Nanobody variants against an ABM domain-containing protein

The target is an ABM domain-containing protein from Bacteroidales.

Target sequence: MIVITRNMKVAKDFTNRVIEDLSHPSAVSKAEGFIRRDVLINRDAEDFDIIKMIIYWENKESLTKWHGSKEHQQGHIERHKQQKESGKEPINRKALNLTIEEYEVVYSLLAE

Starting nanobody, numbered sequentially along the chain: EVQLVESGGGLVQPGRSLTLSCAASGFISKLKTIGWYRQAPGKQRELVAAIIFGGPYYIDSVRGRFTISRDNAKNSIYLQMNSLRPEDTALYYCARDFDDDIVLDDDDYWGQGTQVTVSS

A model of the two together, with the target as the first chain:
Amino acid sequence: MIVITRNMKVAKDFTNRVIEDLSHPSAVSKAEGFIRRDVLINRDAEDFDIIKMIIYWENKESLTKWHGSKEHQQGHIERHKQQKESGKEPINRKALNLTIEEYEVVYSLLAE
Amino acid sequence: EVQLVESGGGLVQPGRSLTLSCAASGFISKLKTIGWYRQAPGKQRELVAAIIFGGPYYIDSVRGRFTISRDNAKNSIYLQMNSLRPEDTALYYCARDFDDDIVLDDDDYWGQGTQVTVSS
């Protein structure tokens, strides 16, 4: 089991827009080996928020297969089209301060 | 921020080989995912090959013929294309870290590409 984290540090006036873009149904929910995806926020700082997307996969092979899938590509094309039609300004990638990390899950304690 | 520029395309006969190059302006070692895409006339862009968290991925039609590699010292990604077929004819793009949940400007995703034409 692996975890991918997408870590963002955004100015407060971008937070709601970023959360909106991340909080949508996705074909990834049907992908083989996909387990769970959460969007987390920390608002403690005065001038920025921290947003994390935490993604659980059974293994790296499943993650790789999803990234290469037509469903992944088609989802991106469709969201890009919807964004242009909505008239919203695109998000500048530098404004996200995005970092991506990979973790191996070495222990899990689950509720009974 | 990493910018990527494609090169190495050309006109070749079926069965020949080409090597595409993707030169980066920043540290390529910071990219967790990077791949080659292609777009044939009148078709949508499709992933061809990628390095995804260190491991290579290929679509079925190129598996065994194409090889993706990364050279951190030269700050470059390569696509070695062997046994080229007419259906490999396309404009080839190098693209990095794909965040399919956040829509960015097209200029932040795609460069100009490099044309590969396979014809007898």

Every structure and binding outcome here comes from prediction, not measurement.

Step 1. The binder takes three swaps together: F53K in CDR2, and D101K and I102N in CDR3. The starting design has no reliable placement on the target, so what the old residues touch is unknown. The predicted binding call is weakened relative to the start. The variant cannot be placed reliably either. Trading two hydrophobic side chains for polar ones may remove useful packing, but no contacts confirm this. The start remains the parent sequence.

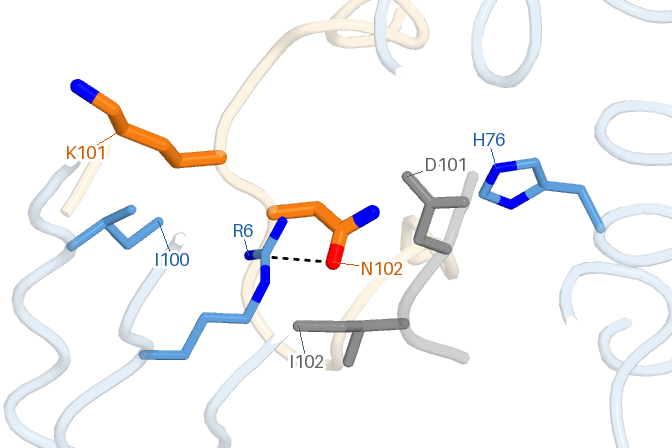
D101K and I102N near target Arg6, His76 and Ile100, with the old binder laid onto the new pose, old side chains gray, new ones orange and target residues blue. Only one of the repeated predictions is pictured each time, with dashes for its possible hydrogen bonds; the text counts only contacts that most of the models share.

Step 2. D100R, D101A and D108R replace three CDR3 aspartates whose partners in the parent sequence are unknown. If these swaps are applied, binding is expected to go down. The model again settles on no dependable pose. The loop's large shift toward positive charge may suit the target poorly, though no single swap can be blamed, and none is kept.

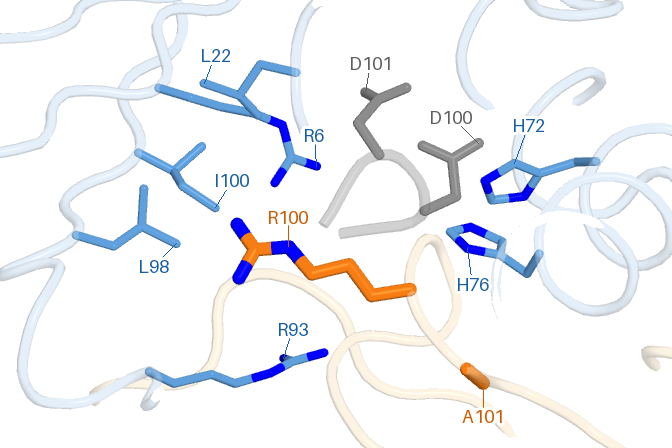
D100R and D101A, shown with target residues including Arg6, His72, His76 and Arg93.

Step 3. Y57F in CDR2 comes with F98T and I102L in CDR3, again with no known contacts for the old residues. Judged against the parent sequence, the set confers improved predicted binding. A credible pose now appears. Binder Phe57 lies against target Gly68, while binder Thr98 makes a backbone hydrogen bond to target His72 and rests on His76. Binder Leu102 meets target Asp21, Leu22 and Ile91, the last two being natural partners for an aliphatic side chain. The credit cannot be divided among the swaps, and all three carry forward.

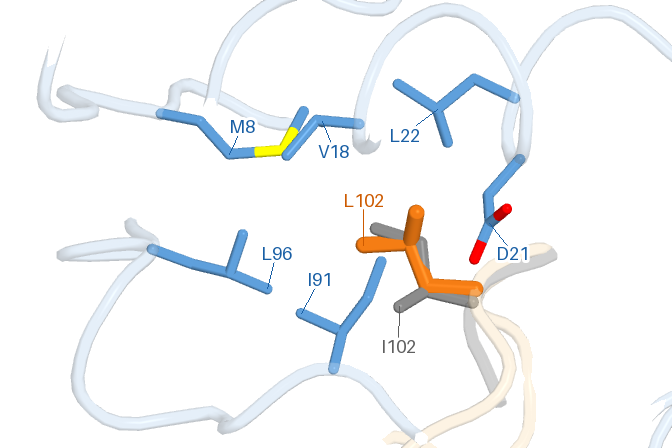
I102L among target Met8, Val18, Asp21, Leu22, Ile91 and Leu96.

Step 4. The swaps are F57L in CDR2, and D100W and L104V in CDR3. Beforehand, binder Phe57 covers target Gly68, binder Asp100 has a salt bridge with target Arg6 and a backbone hydrogen bond to Arg79, and binder Leu104 touches target Ile91 and Arg93. I'd call this set a predicted loser for binding. The pose becomes uncertain, so no new contacts can be read. Shrinking two packing residues while replacing an acid with a bulky indole offers several possible causes. The parent sequence stands.

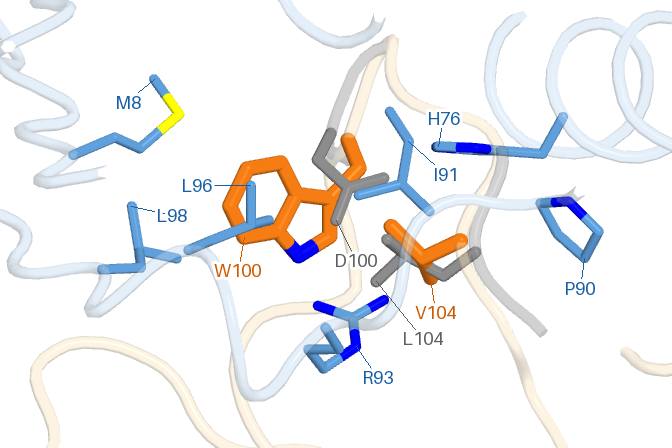
D100W and L104V, with target His76, Ile91, Arg93 and Leu96 among the residues drawn.

Step 5. G55T adds a side chain in CDR2, where binder Gly55 has no consistent contact with the target. In this mutant, predicted binding is greatly enhanced. The new Thr55 sits against Thr64 on a target helix, and binder Asp100 gains packing with target His72. A small branched side chain probably fills space that glycine leaves empty, and it may also make the loop less flexible. G55T joins the parent sequence.

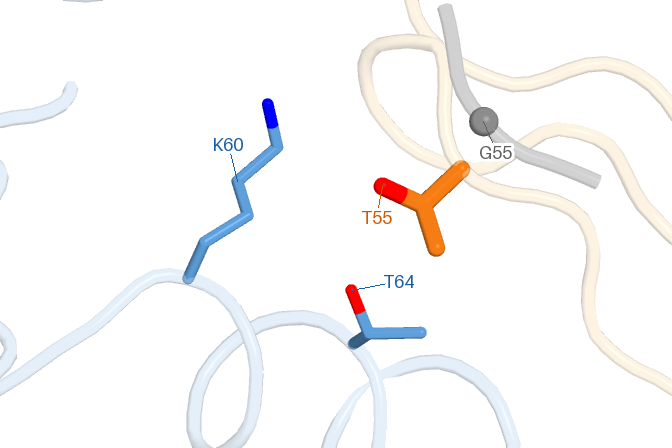
G55T beside target Lys60 and Thr64.

Step 6. F57Q puts a polar amide in place of the CDR2 ring that lies on target Gly68. The swap sharply weakens predicted binding. Binder Gln57 touches target Thor64 instead, and binder Phe53 picks up target Glu102. Glycine leaves a flat, exposed patch on a helix, which an aromatic ring probably covers much better than a flexible polar chain. The binder keeps Phe57.

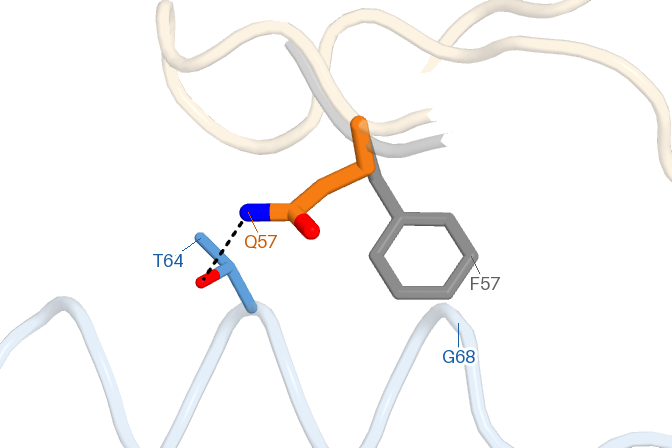
F57Q beside target Thr64 and Gly68.

Step 7. D105N removes a charge from CDR3. Binder Asp105 lies along the target loop at Pro90, Ile91 and Asn92, pairing backbone to backbone with Ile91 and hydrogen bonding to the backbone of Arg93. The computed binding call is about unchanged relative to the parent sequence. Asn105 retains only the contact with target Pro90. The contacts do not explain why this loss costs so little. The swap is not adopted.

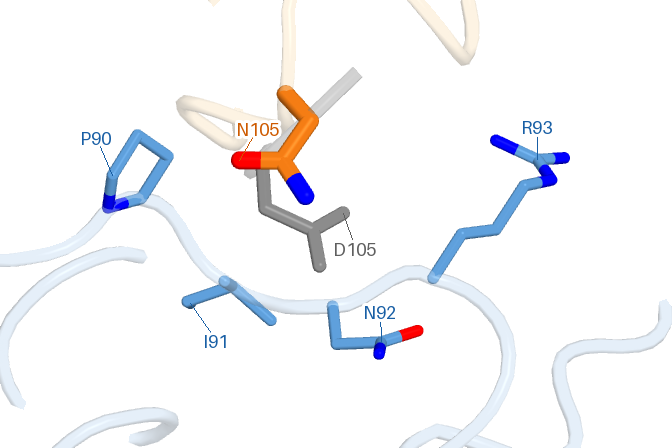
D105N with target Pro90, Ile91, Asn92 and Arg93.

Step 8. D105Y puts a large aromatic residue in place of the same aspartate, which runs along target Pro90 to Arg93. With this swap applied, binding is predicted to stay roughly flat. Binder Tyr105 leans on target Ile91, Arg93 and Leu96 without the former hydrogen bonds. Elsewhere, binder Asp100 and Asp101 lose their packing with target His72 and Met53, respectively. The ring's new contacts may offset these losses. Asp105 stays in the parent sequence.

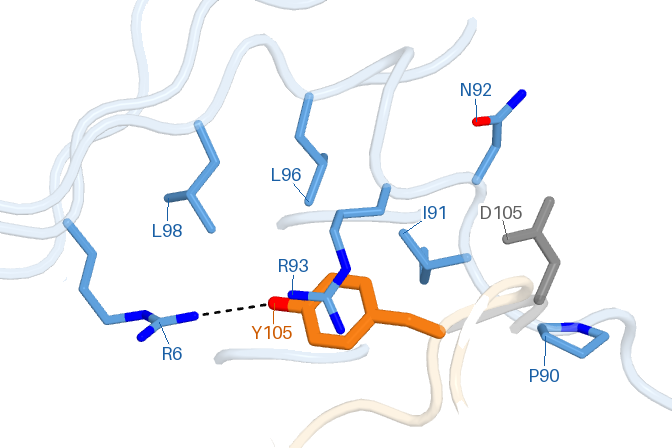
D105Y, shown with target residues including Pro90, Ile91, Arg93 and Leu96.

Step 9. R96L changes the base of CDR3, where binder Arg96 presses against target Arg93 despite their like charges. Compared with the parent sequence, the swap confers diminished binding in the model. The new leucine finds no lasting target partner, and binder Glu1 loses contact with target Lys94. Arginines can stack, and nearby binder aspartates may soften the repulsion, so the packing is plausibly worth more than the charge costs. Arg96 is retained.

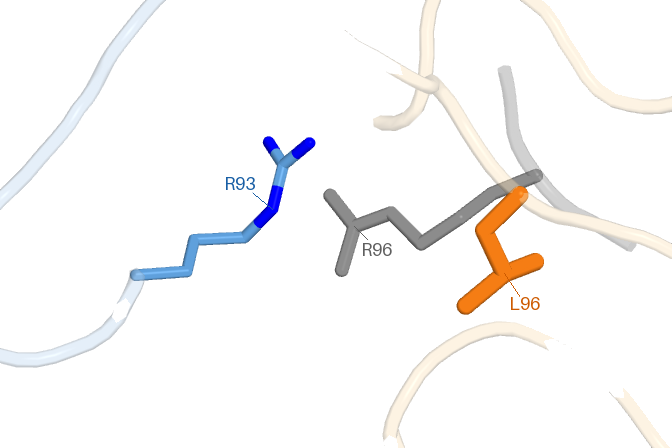
R96L next to target Arg93.

Step 10. L102I, L104F and D105N alter CDR3 together. In the parent sequence, Leu102 touches target Asp21 and Leu22, Leu104 touches target Ile91 and Arg93, and Asp105 follows the target loop from Pro90 to Arg93. I'd call the combination about neutral for predicted binding. Binder Ile102 now meets target Leu22, Ile91 and Leu96, and binder Phe104 adds target Leu96 to that position's partners, while Asn105 only grazes the loop. Binder Asp97 gains a salt bridge with target Arg93 and binder Tyr109 reaches target His80, but binder Asp101 leaves target Met53. Gains and losses seem to cancel, and the set is not kept.

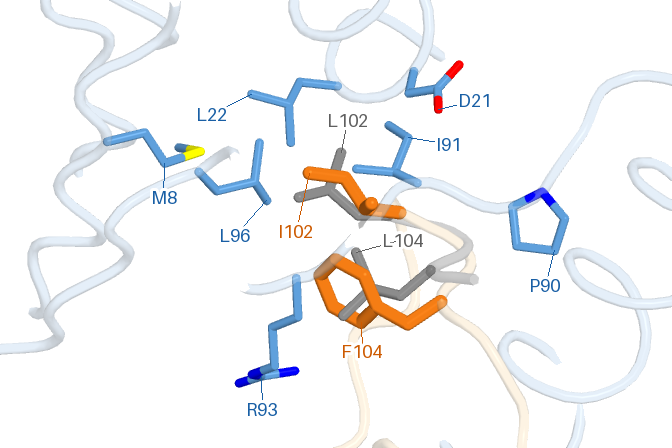
L102I and L104F, with target Asp21, Leu22, Ile91, Arg93 and Leu96 among the residues drawn.

Step 11. F53E places an acid in CDR2. Binder Phe53 nestles among target Ile4, Leu63 and Ile100 and makes a backbone hydrogen bond to Lys60. For this mutant, modelled binding is greatly diminished. The binder no longer has a trustworthy pose. The likely cause is that a carboxylate gives up favorable contact with water and gets little back from a hydrophobic patch. The swap is dropped.

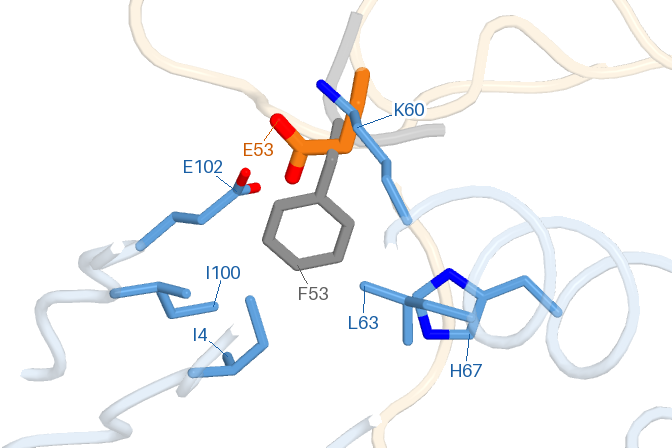
F53E among target Ile4, Lys60, Leu63, His67, Ile100 and Glu102.

Step 12. L102W enlarges the CDR3 residue that rests on target Asp21 and Leu22. The swap weakens predicted binding. Binder Trp102 keeps both partners, but the surrounding contacts shift. Binder Asp99 gains a hydrogen bond and packing with target His67, and binder Asp106 reaches target His80, while binder Asp100, Asp101 and Val103 lose packing with target His72, Met53 and His80, respectively. The indole probably fits only by displacing the rest of the loop. Leu102 stays.

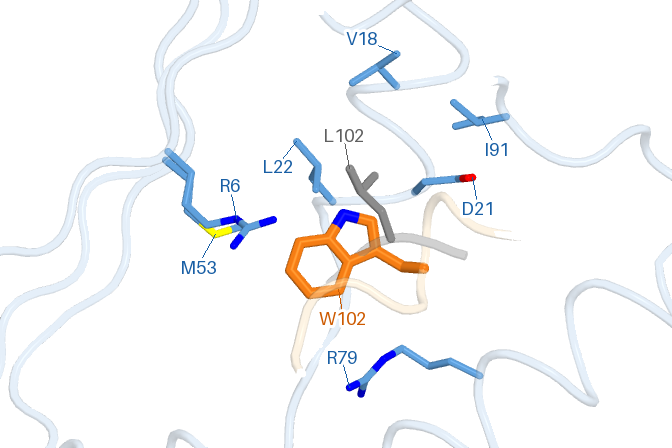
L102W, shown with target residues including Val18, Asp21, Leu22 and Met53.

Step 13. F53M substitutes a flexible hydrophobic chain for the CDR2 ring that contacts target Ile4, Leu63 and Ile100. The predicted binding call is much weakened relative to the parent sequence. Binder Met53 holds the backbone hydrogen bond to target Lys60 but loses the packing. A new salt bridge from binder Asp106 to target Lys84 does not compensate, nor do new contacts from binder Asp108 to target Arg93. Read with F53E, this suggests that the patch needs the ring's size and shape as well as its hydrophobicity. Phe53 remains.

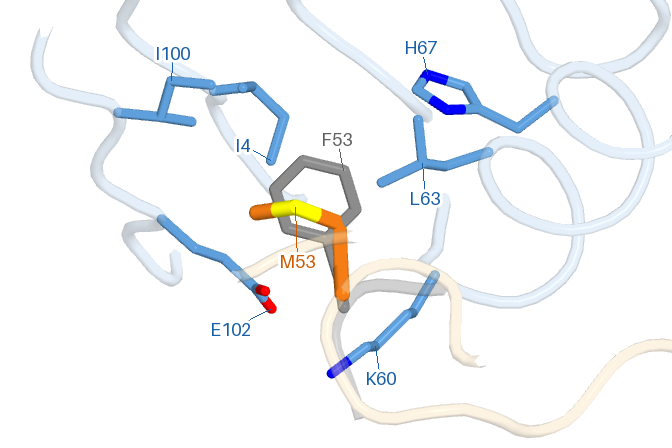
F53M among target Ile4, Lys60, Leu63, His67, Ile100 and Glu102.

Step 14. D107Q neutralizes a CDR3 aspartate that has no stable partner on the target. If it is applied, binding is expected to stay about level. Binder Gln107 likewise makes no persistent contact, which probably explains why the change matters little. The parent sequence is unchanged.

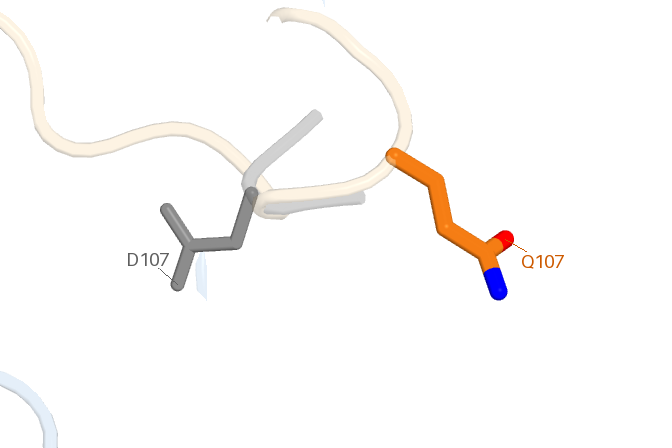
D107Q with the old binder laid onto the new pose and no target residue near enough to draw.

Step 15. D100L puts a hydrophobic residue in CDR3, where binder Asp100 currently lies against target His72 and His76. Set against the parent sequence, it confers no appreciable change in predicted binding. The leucine contacts target Leu98 instead. Binder Asp97 gains a salt bridge with target Arg93, binder Asp99 a backbone hydrogen bond to target Arg6, and binder Phe53 a contact with target Glu102, while binder Asp101 loses target Met53. The loop appears to exchange one set of contacts for a comparable one. The swap is not carried forward.

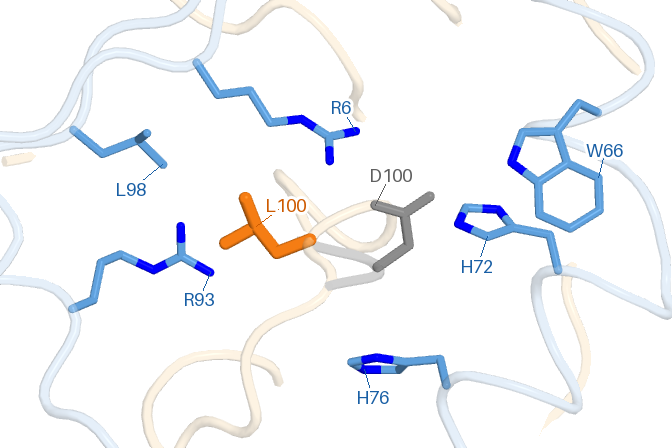
D100L with target Arg6, Trp66, His72, His76, Arg93 and Leu98.

Step 16. T98S removes a methyl group from the CDR3 residue that both touches and hydrogen bonds to target His76. I'd call it a winner for predicted binding. Binder Ser98 still rests on His76, now with a backbone hydrogen bond. Its binder neighbors also gain: Asp97 hydrogen bonds to target His76, Asp99 makes a backbone hydrogen bond to target Arg79, and Asp101 moves from target Met53 to Leu22. Losing the branch may let the loop settle closer to this histidine-rich helix. T98S enters the parent sequence.

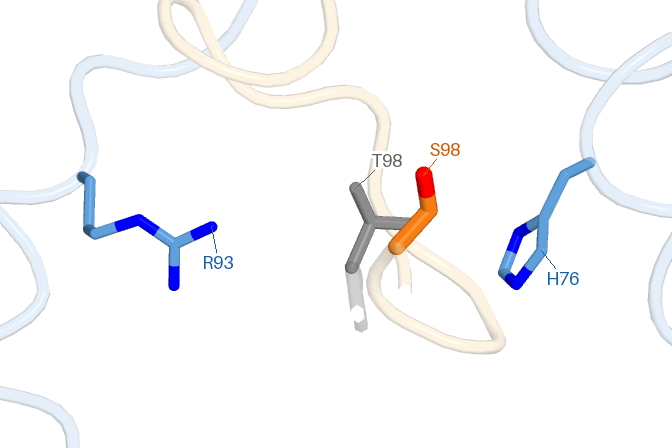
T98S beside target His76 and Arg93.

Step 17. F57Y in CDR2 is combined with D99Q and D105E in CDR3. Binder Phe57 covers target Thr64 and Gly68. Binder Asp99 has a salt bridge with target Arg6 and backbone hydrogen bonds to His76 and Arg79, and binder Asp105 hydrogen bonds to target Ile91, Asn92 and Arg93. In the triple mutant, computed binding is strongly diminished. Tyr57 keeps the packing and adds a hydrogen bond to the backbone of target Gly68. Gln99 touches target Arg6 and Leu98, with a hydrogen bond replacing the salt bridge, and Glu105 retains only the backbone pairing with target Ile91. Binder Asp97 loses its hydrogen bonds to target His72 and His76, as binder Ser98 does to His76. The losses point toward CDR3, but no swap is isolated. All three are dropped.

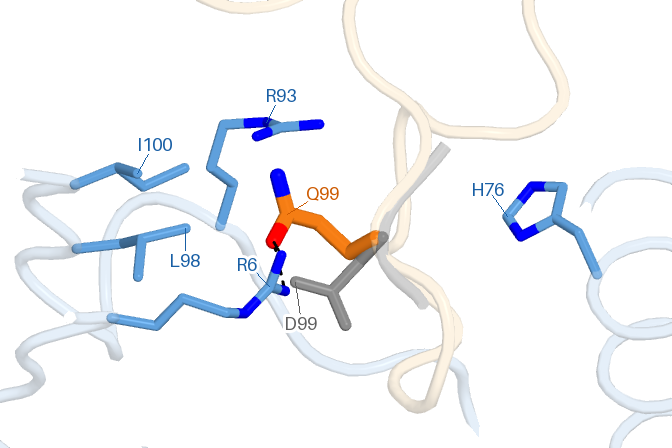
D99Q with target Arg6, His76, Arg93, Leu98 and Ile100.

Step 18. T33S trims a CDR1 residue that only brushes target His67. The swap leaves predicted binding essentially unchanged. Binder Ser33 is just as marginal a contact, so the methyl group probably contributes little. Binder Asp99 loses its backbone bond to target Arg79, and binder Asp101 its contacts with target Arg6 and Leu22, at no evident cost. Thr33 stays.

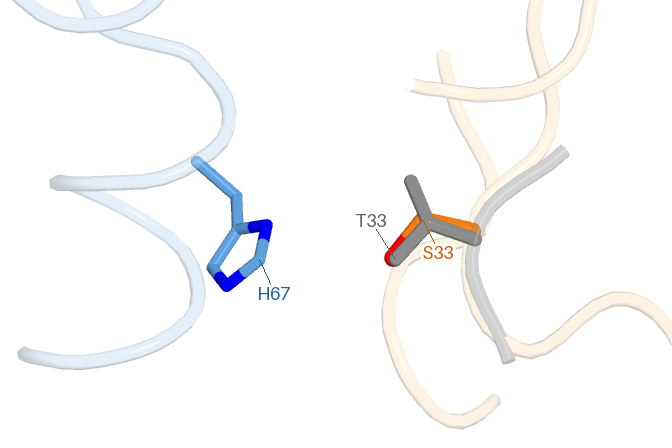
T33S next to target His67.

Step 19. D108L replaces an acid near the end of CDR3 that makes only glancing contact with target His80. The predicted binding call is improved relative to the parent sequence. Binder Leu108 fits against target His80 and Pro90, whose rings probably suit a nonpolar side chain better than a carboxylate. Binder Leu47, in the framework, gains target Gln73, and binder Leu104 and Asp105 gain target Leu96 and Pro90, respectively. This packing seems to outweigh the loss of binder Asp101's salt bridge with target Arg6 and binder Asp107's contacts with target His80. The swap is kept.

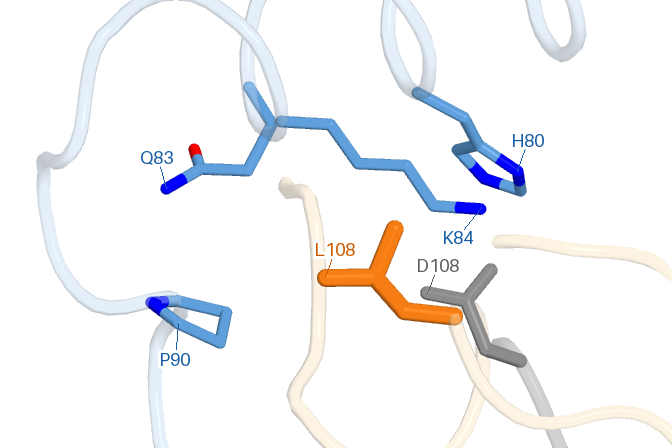
D108L with target His80, Gln83, Lys84 and Pro90.

The best design of the series differs from the start by G55T, Y57F, F98S, I102L and D108L. It ranks far above the start in predicted binding, and its interface is modelled with confidence.

Final sequence: EVQLVESGGGLVQPGRSLTLSCAASGFISKLKTIGWYRQAPGKQRELVAAIIFGTPFYIDSVRGRFTISRDNAKNSIYLQMNSLRPEDTALYYCARDSDDDLVLDDDLYWGQGTQVTVSS

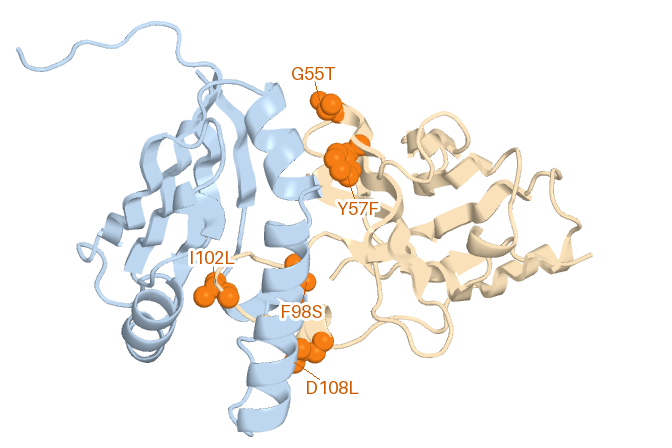
The whole final complex, with the target pale blue, the binder pale orange and the side chains that differ from the start as orange spheres.

The predictions favor a binder whose CDR2 packs closely against the target helix running through Lys60 to Gly68. Binder position 53 wants phenylalanine for the hydrophobic patch of target Ile4, Leu63 and Ile100. Position 55 does much better with threonine against target Thr64 than with glycine, and position 57 favors a ring over target Gly68, with phenylalanine the best supported choice.

In CDR3, the predictions favor a small serine at 98 against target His76, leucine at 108 against target His80 and Pro90, and arginine over leucine at 96. Moderate hydrophobic side chains suit binder positions 102, by target Leu22, and 104, by target Ile91 and Leu96. Binder Val103 and Asp105 pair with the backbone of target Ile91, though asparagine or tyrosine at 105 is tolerated. Binder acids meet the target's arginines, Asp99 at Arg6, Asp101 at Arg37, and Asp106 and Asp107 at Arg93, but none is shown to be individually essential.

The modelled results argue against glutamate or methionine at binder position 53, glutamine at 57 and tryptophan at 102. On the weaker evidence of combined swaps, they also discourage making CDR3 much more positive or disturbing the hydrogen bonds of binder residues 97 to 99 with the target's histidine-rich helix.